# Fitting a minibinder to a helix and its flanking loops on a thioredoxin-like protein

A phenylalanine sits in a loop of the target, just beyond a helix that mixes acidic and hydrophobic side chains. This site belongs to a thioredoxin-like fold domain-containing protein from the Asgard group, and the binder facing it has 77 residues. Every structure and every effect on binding described here is computed, and none is measured.

Target sequence: MSPGENTRTEKILYLVTQPGCVNCPAAKAVVEEAFEDTDIPVETINLQEMDDDLEFRLLEEQVFIASTPSIIVDNGGDLKLLYSGEVPTVDGIRRELGVA

Starting binder: NPLVDKAIRNMRGVMRGLKGGDSARLVLSYIDIVESTLELIAEQVARNPGTPESIPDMEIAIVLKRMATKLRRKVLQ

A model of the two together, with the target as the first chain:
């Protein structure tokens, strides 16, 4: 464990899903495996019931969720869309988050 | 694209109005403006279907339409 990572652990991963999303269970399994041994919180969010405050933040950052599954990193308040409408590989998403 | 900018600006107005407790009628009027602007975006894209800008413009329009539909239902509850 790197000393600097503990002082900067502001990352949260959002997995955005919706009812009837065929690929969302696979994406959830990938995200769970990728980060099970990390301190990065993973939150699954139903697109149809998304918190208004988060939806406002996404709009202000001009992050547009056009499809599901979508994976967003919240890095200290900065939102970034990592994956849209696809199931990433475990290694791929680990590399994006700097844990592999 | 000025139409996309207008749609985003008015959607921000919807969200701020909801947080600020604006009347349902006022919030619905902003939603109506968003939706009419989205129709104009769809028409613009239909006239210029092969441009690189048309794909992201339509994706944004789809997202804003989903948001507008959801927020209209919320206001009308």
């Amino acid at each position: 464990m790197s000393p600097g990572e503990n002082t900067r652990t502001e990352k949260i991963l959002y997995l955005v899903t919706q009812p009837g999303c065929v690929n969302c269970p696979a994406a959830k399994a990938v995200v769970e495996e990728a980060f099970e041994d990390t301190d990065i919180p993973v939150e699954t969010i139903n697109l149809q019931e998304m918190d208004d405050d988060l939806e406002f933040r996404l709009l202000e950052e001009q992050v547009f969720i056009a499809s599901t599954p979508s994976i967003i990193v919240d890095n200290g308040g900065d939102l970034k869309l990592l994956y849209s409408g696809e199931v990433p590989t475990v290694d791929g998403i680990r590399r994006e988050l700097g844990v592999a | 694209n000025p139409l996309v900018d207008k749609a985003i600006r008015n959607m921000r107005g919807v969200m701020r109005g909801l947080k600020g407790g604006d009347s349902a009628r006022l919030v619905l009027s902003y939603i109506d403006i968003v939706e009419s602007t989205l129709e104009l975006i769809a028409e613009q894209v239909a006239r210029n279907p092969g441009t690189p800008e048309s794909i992201p413009d339509m994706e944004i329009a789809i997202v804003l339409k989903r948001m507008a539909t959801k927020l209209r239902r919320k206001v009308l509850q």

The binder meets the target with its helices 1 and 3. Each round makes one replacement in the best design so far, and only a predicted improvement is carried forward.

## Helix 3 and the target's loops

Round 1 changes R to V at position 66 in helix 3. The arginine rests against the target's L47 and hydrogen bonds to the backbone of its I65. The prediction: probably a neutral change. Valine makes no lasting contact and the binder shifts, with its M11 and R12 gaining the target's F56 while its I8 and I60 leave F64. Gains may offset losses, and the starting design stays.

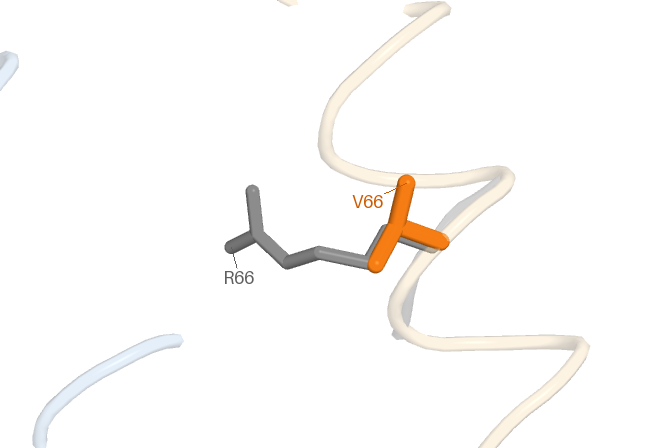
R to V at position 66, with the old binder laid onto the new pose, the old side chain gray and the new one orange; target residues, otherwise blue, are too distant to be drawn. Here and below, any dashes link polar atoms that lie close in one sampled model; a bond that most other predictions lack is treated as absent in the text.

Round 2 changes the same arginine, R to A at position 66. Our model suggests that this does not affect recognition of the target. Alanine also lacks a steady partner, and the binder again shifts to bring its M11 and R12 onto the target's F56, which may compensate.

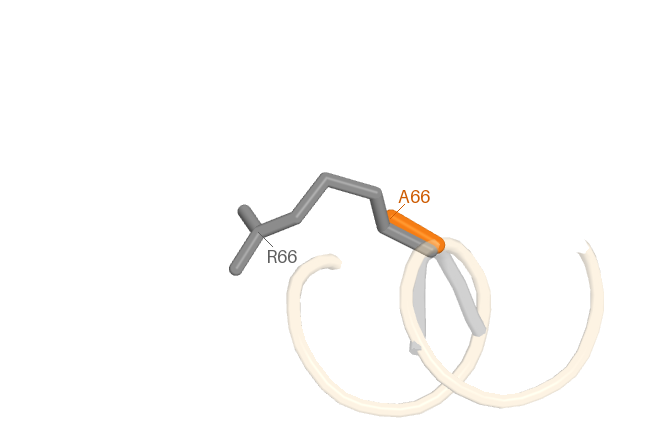
R to A at position 66, with the old binder laid onto the new pose and no target residue near enough to draw.

## The hydrophobic patch around the target's L59

Round 3 changes L to W at position 64 in helix 3, where leucine only grazes the target's L59 and F64. Predicted binding worsens greatly. The complex cannot be modelled with confidence, perhaps because the bulky indole has no room between the proteins.

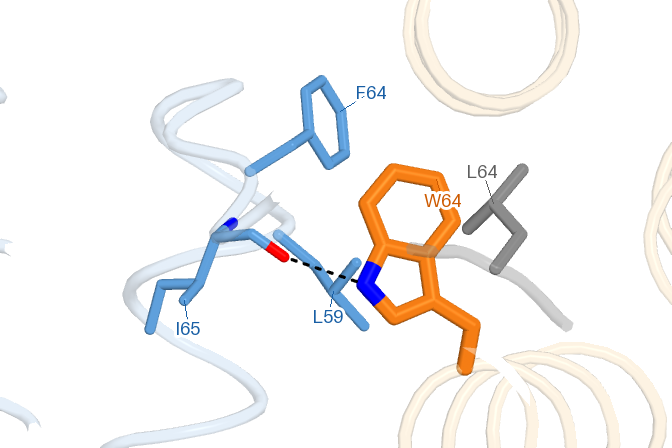
L to W at position 64, with the target's L59, F64 and I65.

Round 4 changes M to F at position 11, a helix 1 residue lying against the target's L59. This yields a binder expected to grip less firmly than the best design so far. Phenylalanine still reaches L59, but the binder's V63 loses the target's I65. A rigid ring may fit less easily than flexible methionine and disturb packing nearby.

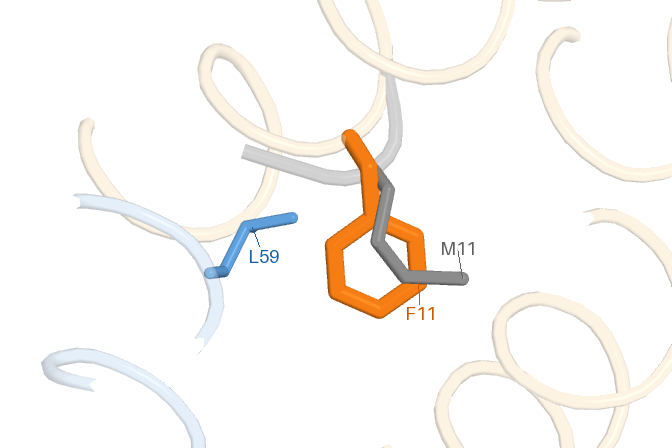
M to F at position 11, with the target's L59.

Round 5 changes L to Y at position 64, the leucine that skims the target's L59 and F64. With this replacement, the complex is predicted to form far less readily. No reliable arrangement emerges. Tyrosine and tryptophan together suggest that a light contact need not mean spare room for an aromatic ring.

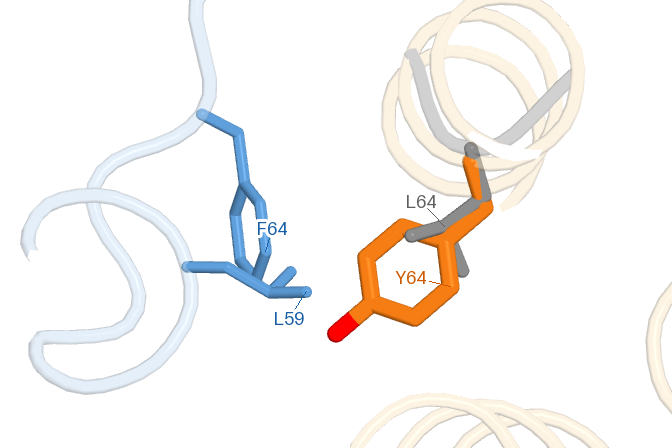
L to Y at position 64, with the target's L59 and F64.

Round 6 changes M to L at position 15 in helix 1, where methionine spans the target's E55, F56 and L59. This variant is about equal to the best design so far in modelled binding and is not kept. Leucine touches only F56, so covering that ring may be this position's main job.

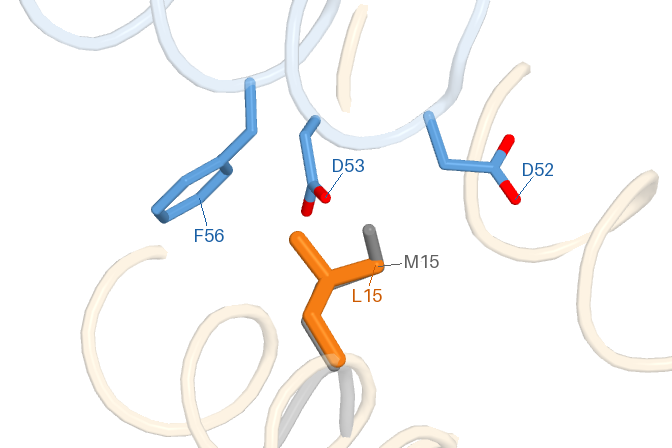
M to L at position 15, with the old binder laid onto the new pose and the target's D52, D53 and F56.

## The polar rim and the adjoining core

Round 7 changes K to I at position 70 in helix 3. The lysine forms a salt bridge with the target's E55 and a hydrogen bond to the backbone of its M50. The prediction: probably a much worse binder. Its placement becomes uncertain, plausibly because a hydrocarbon side chain can supply neither interaction.

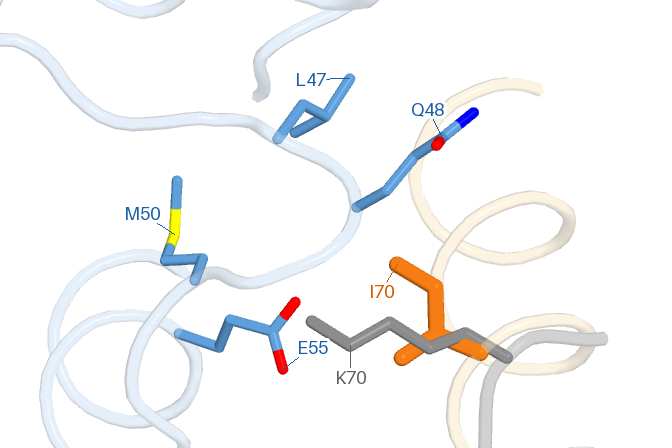
K to I at position 70, with the target's L47, Q48, M50 and E55.

Round 8 replaces that lysine differently, K to Y at position 70. Our model suggests that this severely hinders recognition, and it offers no dependable complex. Tyrosine can donate a hydrogen bond, so lysine's positive charge and flexible reach are likely what matter.

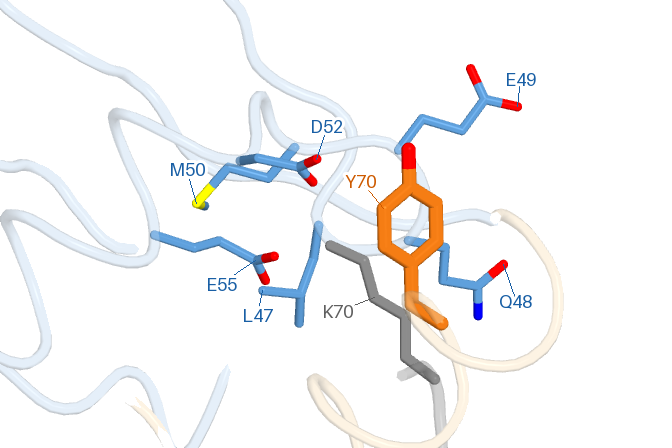
K to Y at position 70, with target residues including M50, D52 and E55.

Round 9 changes I to N at position 8 in helix 1, where isoleucine leans on the target's F64, the loop phenylalanine. Computed binding falls sharply, and the binder has no well-defined position. A polar amide is probably a poor substitute for hydrocarbon against that ring.

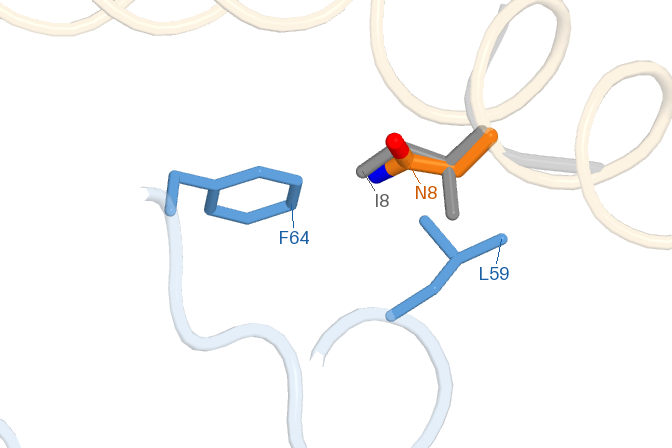
I to N at position 8, laid onto the earlier pose, with the target's L59 and F64.

Round 10 changes R to I at position 66, the arginine that meets the target's L47 and I65 backbone. The resulting binder is predicted to grip far less firmly and cannot be placed reliably. The contacts do not explain why isoleucine fares so much worse than valine or alanine.

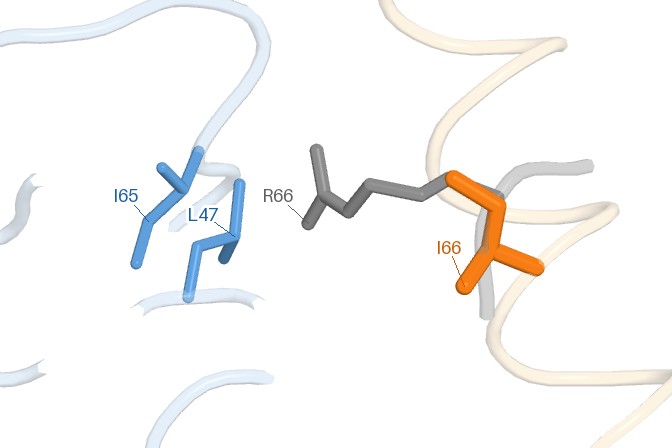
R to I at position 66, with the target's L47 and I65.

Round 11 changes M to E at position 67, a helix 3 residue touching the target's L59. The complex is then expected to form much less readily. There is no trustworthy structure to inspect, but glutamate would probably put a negative charge against that leucine and near the target's acidic E55.

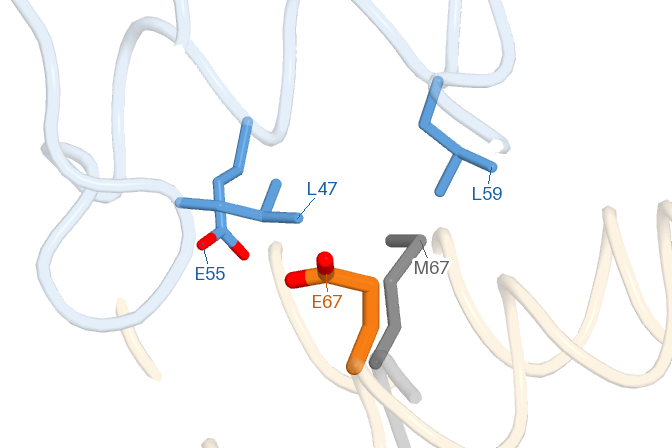
M to E at position 67, with the target's L47, E55 and L59.

## Helix 1 along the target's helix

Round 12 changes R to T at position 12. The arginine lies across the target's L59 and forms a salt bridge with its E60. This variant is a stronger predicted binder and becomes the best design so far. Threonine only brushes the target's F56 and L59, so the contacts leave the gain unexplained. Possibly the salt bridge does not repay the cost of confining a long, charged side chain beside a hydrophobic patch.

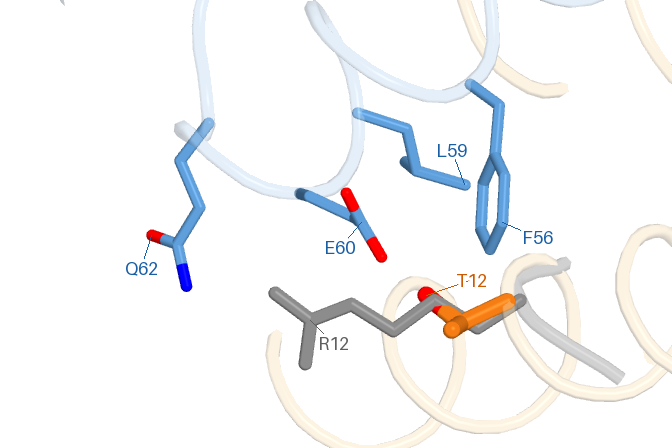
R to T at position 12, with the target's F56, L59, E60 and Q62.

Round 13, with the binder's T12 in place, changes M to R at position 11, which contacts the target's L59. The prediction: probably a far worse binder. No convincing complex appears, likely because burying a charge against leucine is costly. Neither replacement tried here matches methionine's mix of flexibility and nonpolar character.

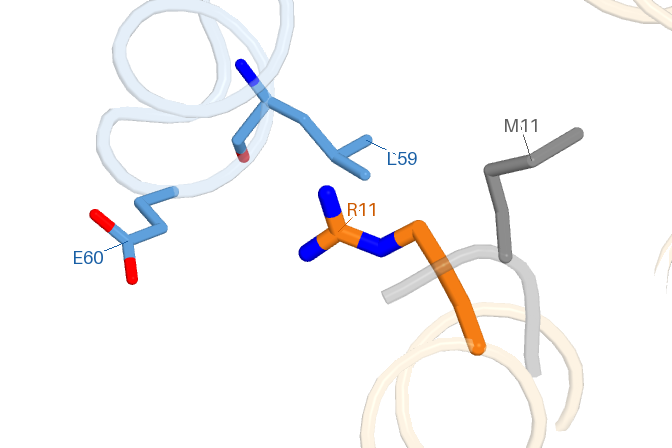
M to R at position 11, laid onto the earlier pose, with the target's L59 and E60.

## The target's loop from F64 to A66

Round 14 repeats R to A at position 66, now in the binder carrying T12. The arginine still meets the target's L47 and I65 backbone. Our model suggests that the replacement now hinders recognition. Alanine holds no contact, the binder's M15 leaves the target's E55, and the binder's K70 loses its hydrogen bond to the target's M50. Nothing is gained in return, which may be why a replacement that is neutral in round 2 has a cost here.

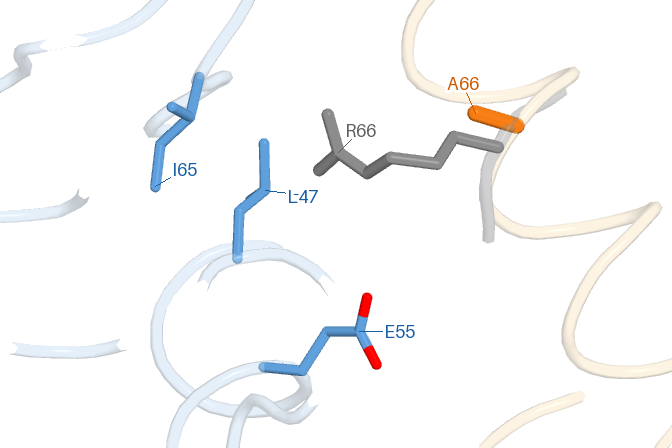
R to A at position 66, with the target's L47, E55 and I65.

Round 15 changes V to A at position 63 in helix 3, where valine sits against the target's F64, I65 and A66. Predicted binding improves, and the replacement is kept. Alanine retains F64 and I65, while the binder's I62 now reaches the target's A66 and the binder's L64 settles against F64. A smaller side chain seems to let the helix approach the loop, bringing its neighbours into contact.

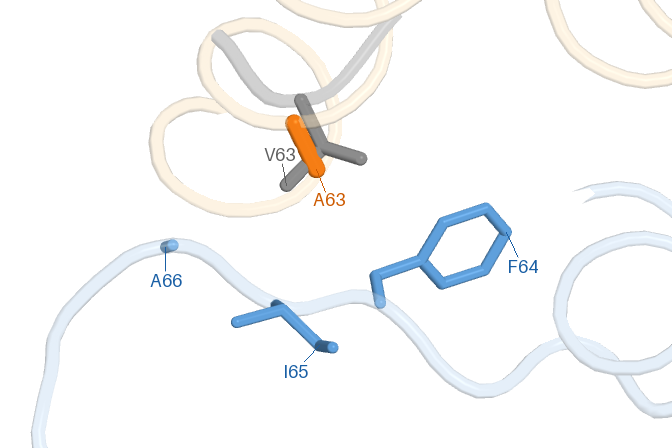
V to A at position 63, with the target's F64, I65 and A66.

Round 16 changes I to F at position 8, a partner of the target's F64. This yields a binder computed to grip much less firmly. The new ring lies on the target's F56, L59 and E60 instead, and the binder moves. Despite some fresh contacts, its M11, M15 and R16 lose the target's L59, E55 and F56, respectively. Position 8 appears to need a suitable shape as well as hydrophobicity.

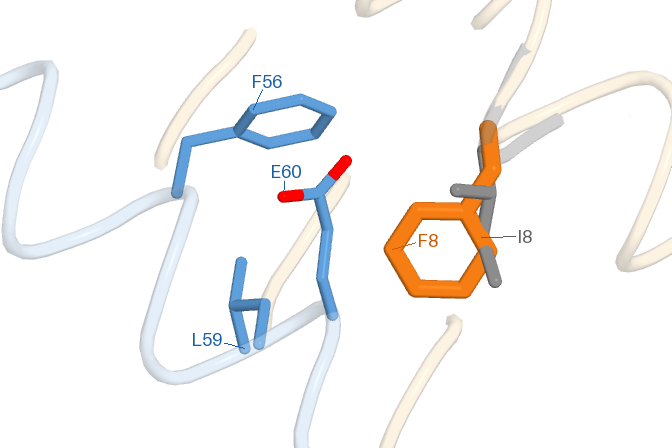
I to F at position 8, with the old binder laid onto the new pose and the target's F56, L59 and E60.

## The acidic edge at the target's D52

Round 17 changes L to Y at position 71 in helix 3, where leucine scarcely reaches the target's D52. With this replacement, the complex is predicted to form far more readily, and Y71 joins T12 and A63 in the binder. Tyrosine both rests on D52 and hydrogen bonds to it. The binder's K70 gains a salt bridge to the same aspartate, although its M15 leaves the target's E55. The ring's reach and its hydroxyl probably suit a carboxylate to which leucine offers little.

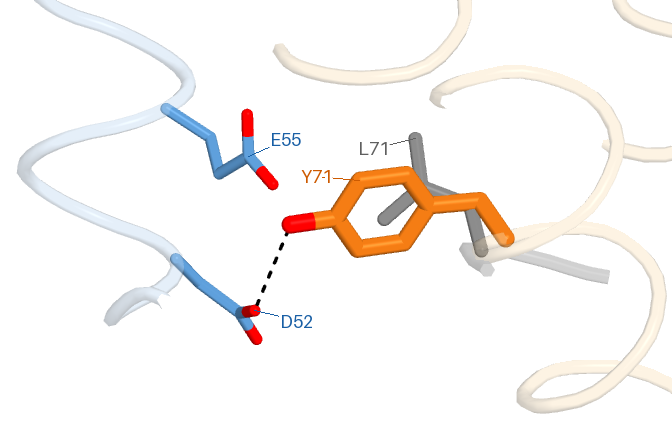
L to Y at position 71, with the target's D52 and E55.

Round 18 changes K to N at position 74 in helix 3, where lysine forms a salt bridge with the target's D52. This variant is about the same as the best design so far in predicted binding, so lysine stays. Asparagine makes no persistent contact. The bridge may be dispensable because the binder's K70 and Y71 already engage that aspartate.

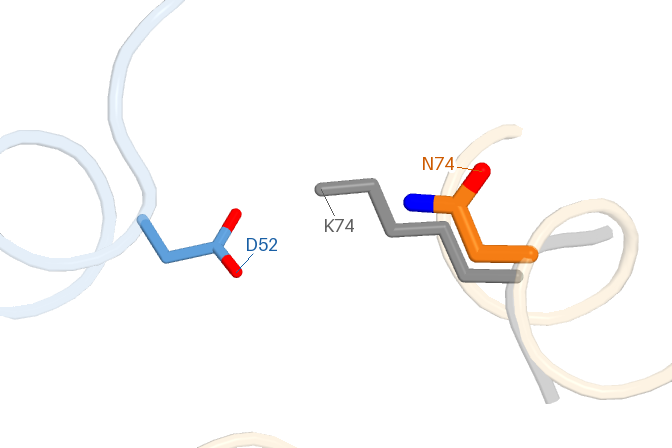
K to N at position 74, with the target's D52.

## The interface as a whole

The best design overall combines R to T at position 12, V to A at position 63 and L to Y at position 71. It is predicted to bind far better than the start, with a confidently modelled interface.

Final binder: NPLVDKAIRNMTGVMRGLKGGDSARLVLSYIDIVESTLELIAEQVARNPGTPESIPDMEIAIALKRMATKYRRKVLQ

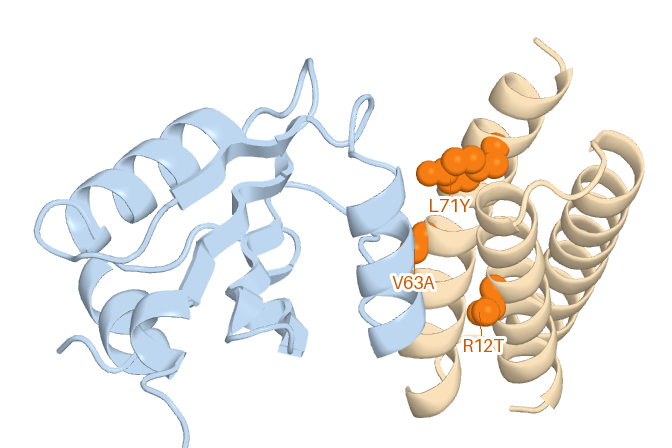
The whole final complex, with the target pale blue, the binder pale orange and the side chains that differ from the start as orange spheres.

The predictions favor a core of moderately sized, nonaromatic hydrophobic side chains. The binder's I8, I60 and L64 cover the target's F64, and its M11 and M67 cover the target's L59. Methionine or leucine serves at position 15 against the target's F56. Smaller residues are preferred at positions 12 and 63, with threonine ahead of arginine and alanine ahead of valine.

At the target's acidic D52 and E55, they favor lysine at binder position 70 and a hydrogen-bonding tyrosine at 71, while position 74 tolerates losing its charge. Arginine is the safest choice at 66, where it finally touches the target's L47 and pairs with its E55.

The predictions argue against aromatic rings at binder positions 8, 11 and 64, polar or charged residues at 8, 11 and 67, isoleucine at 66, and uncharged replacements at 70.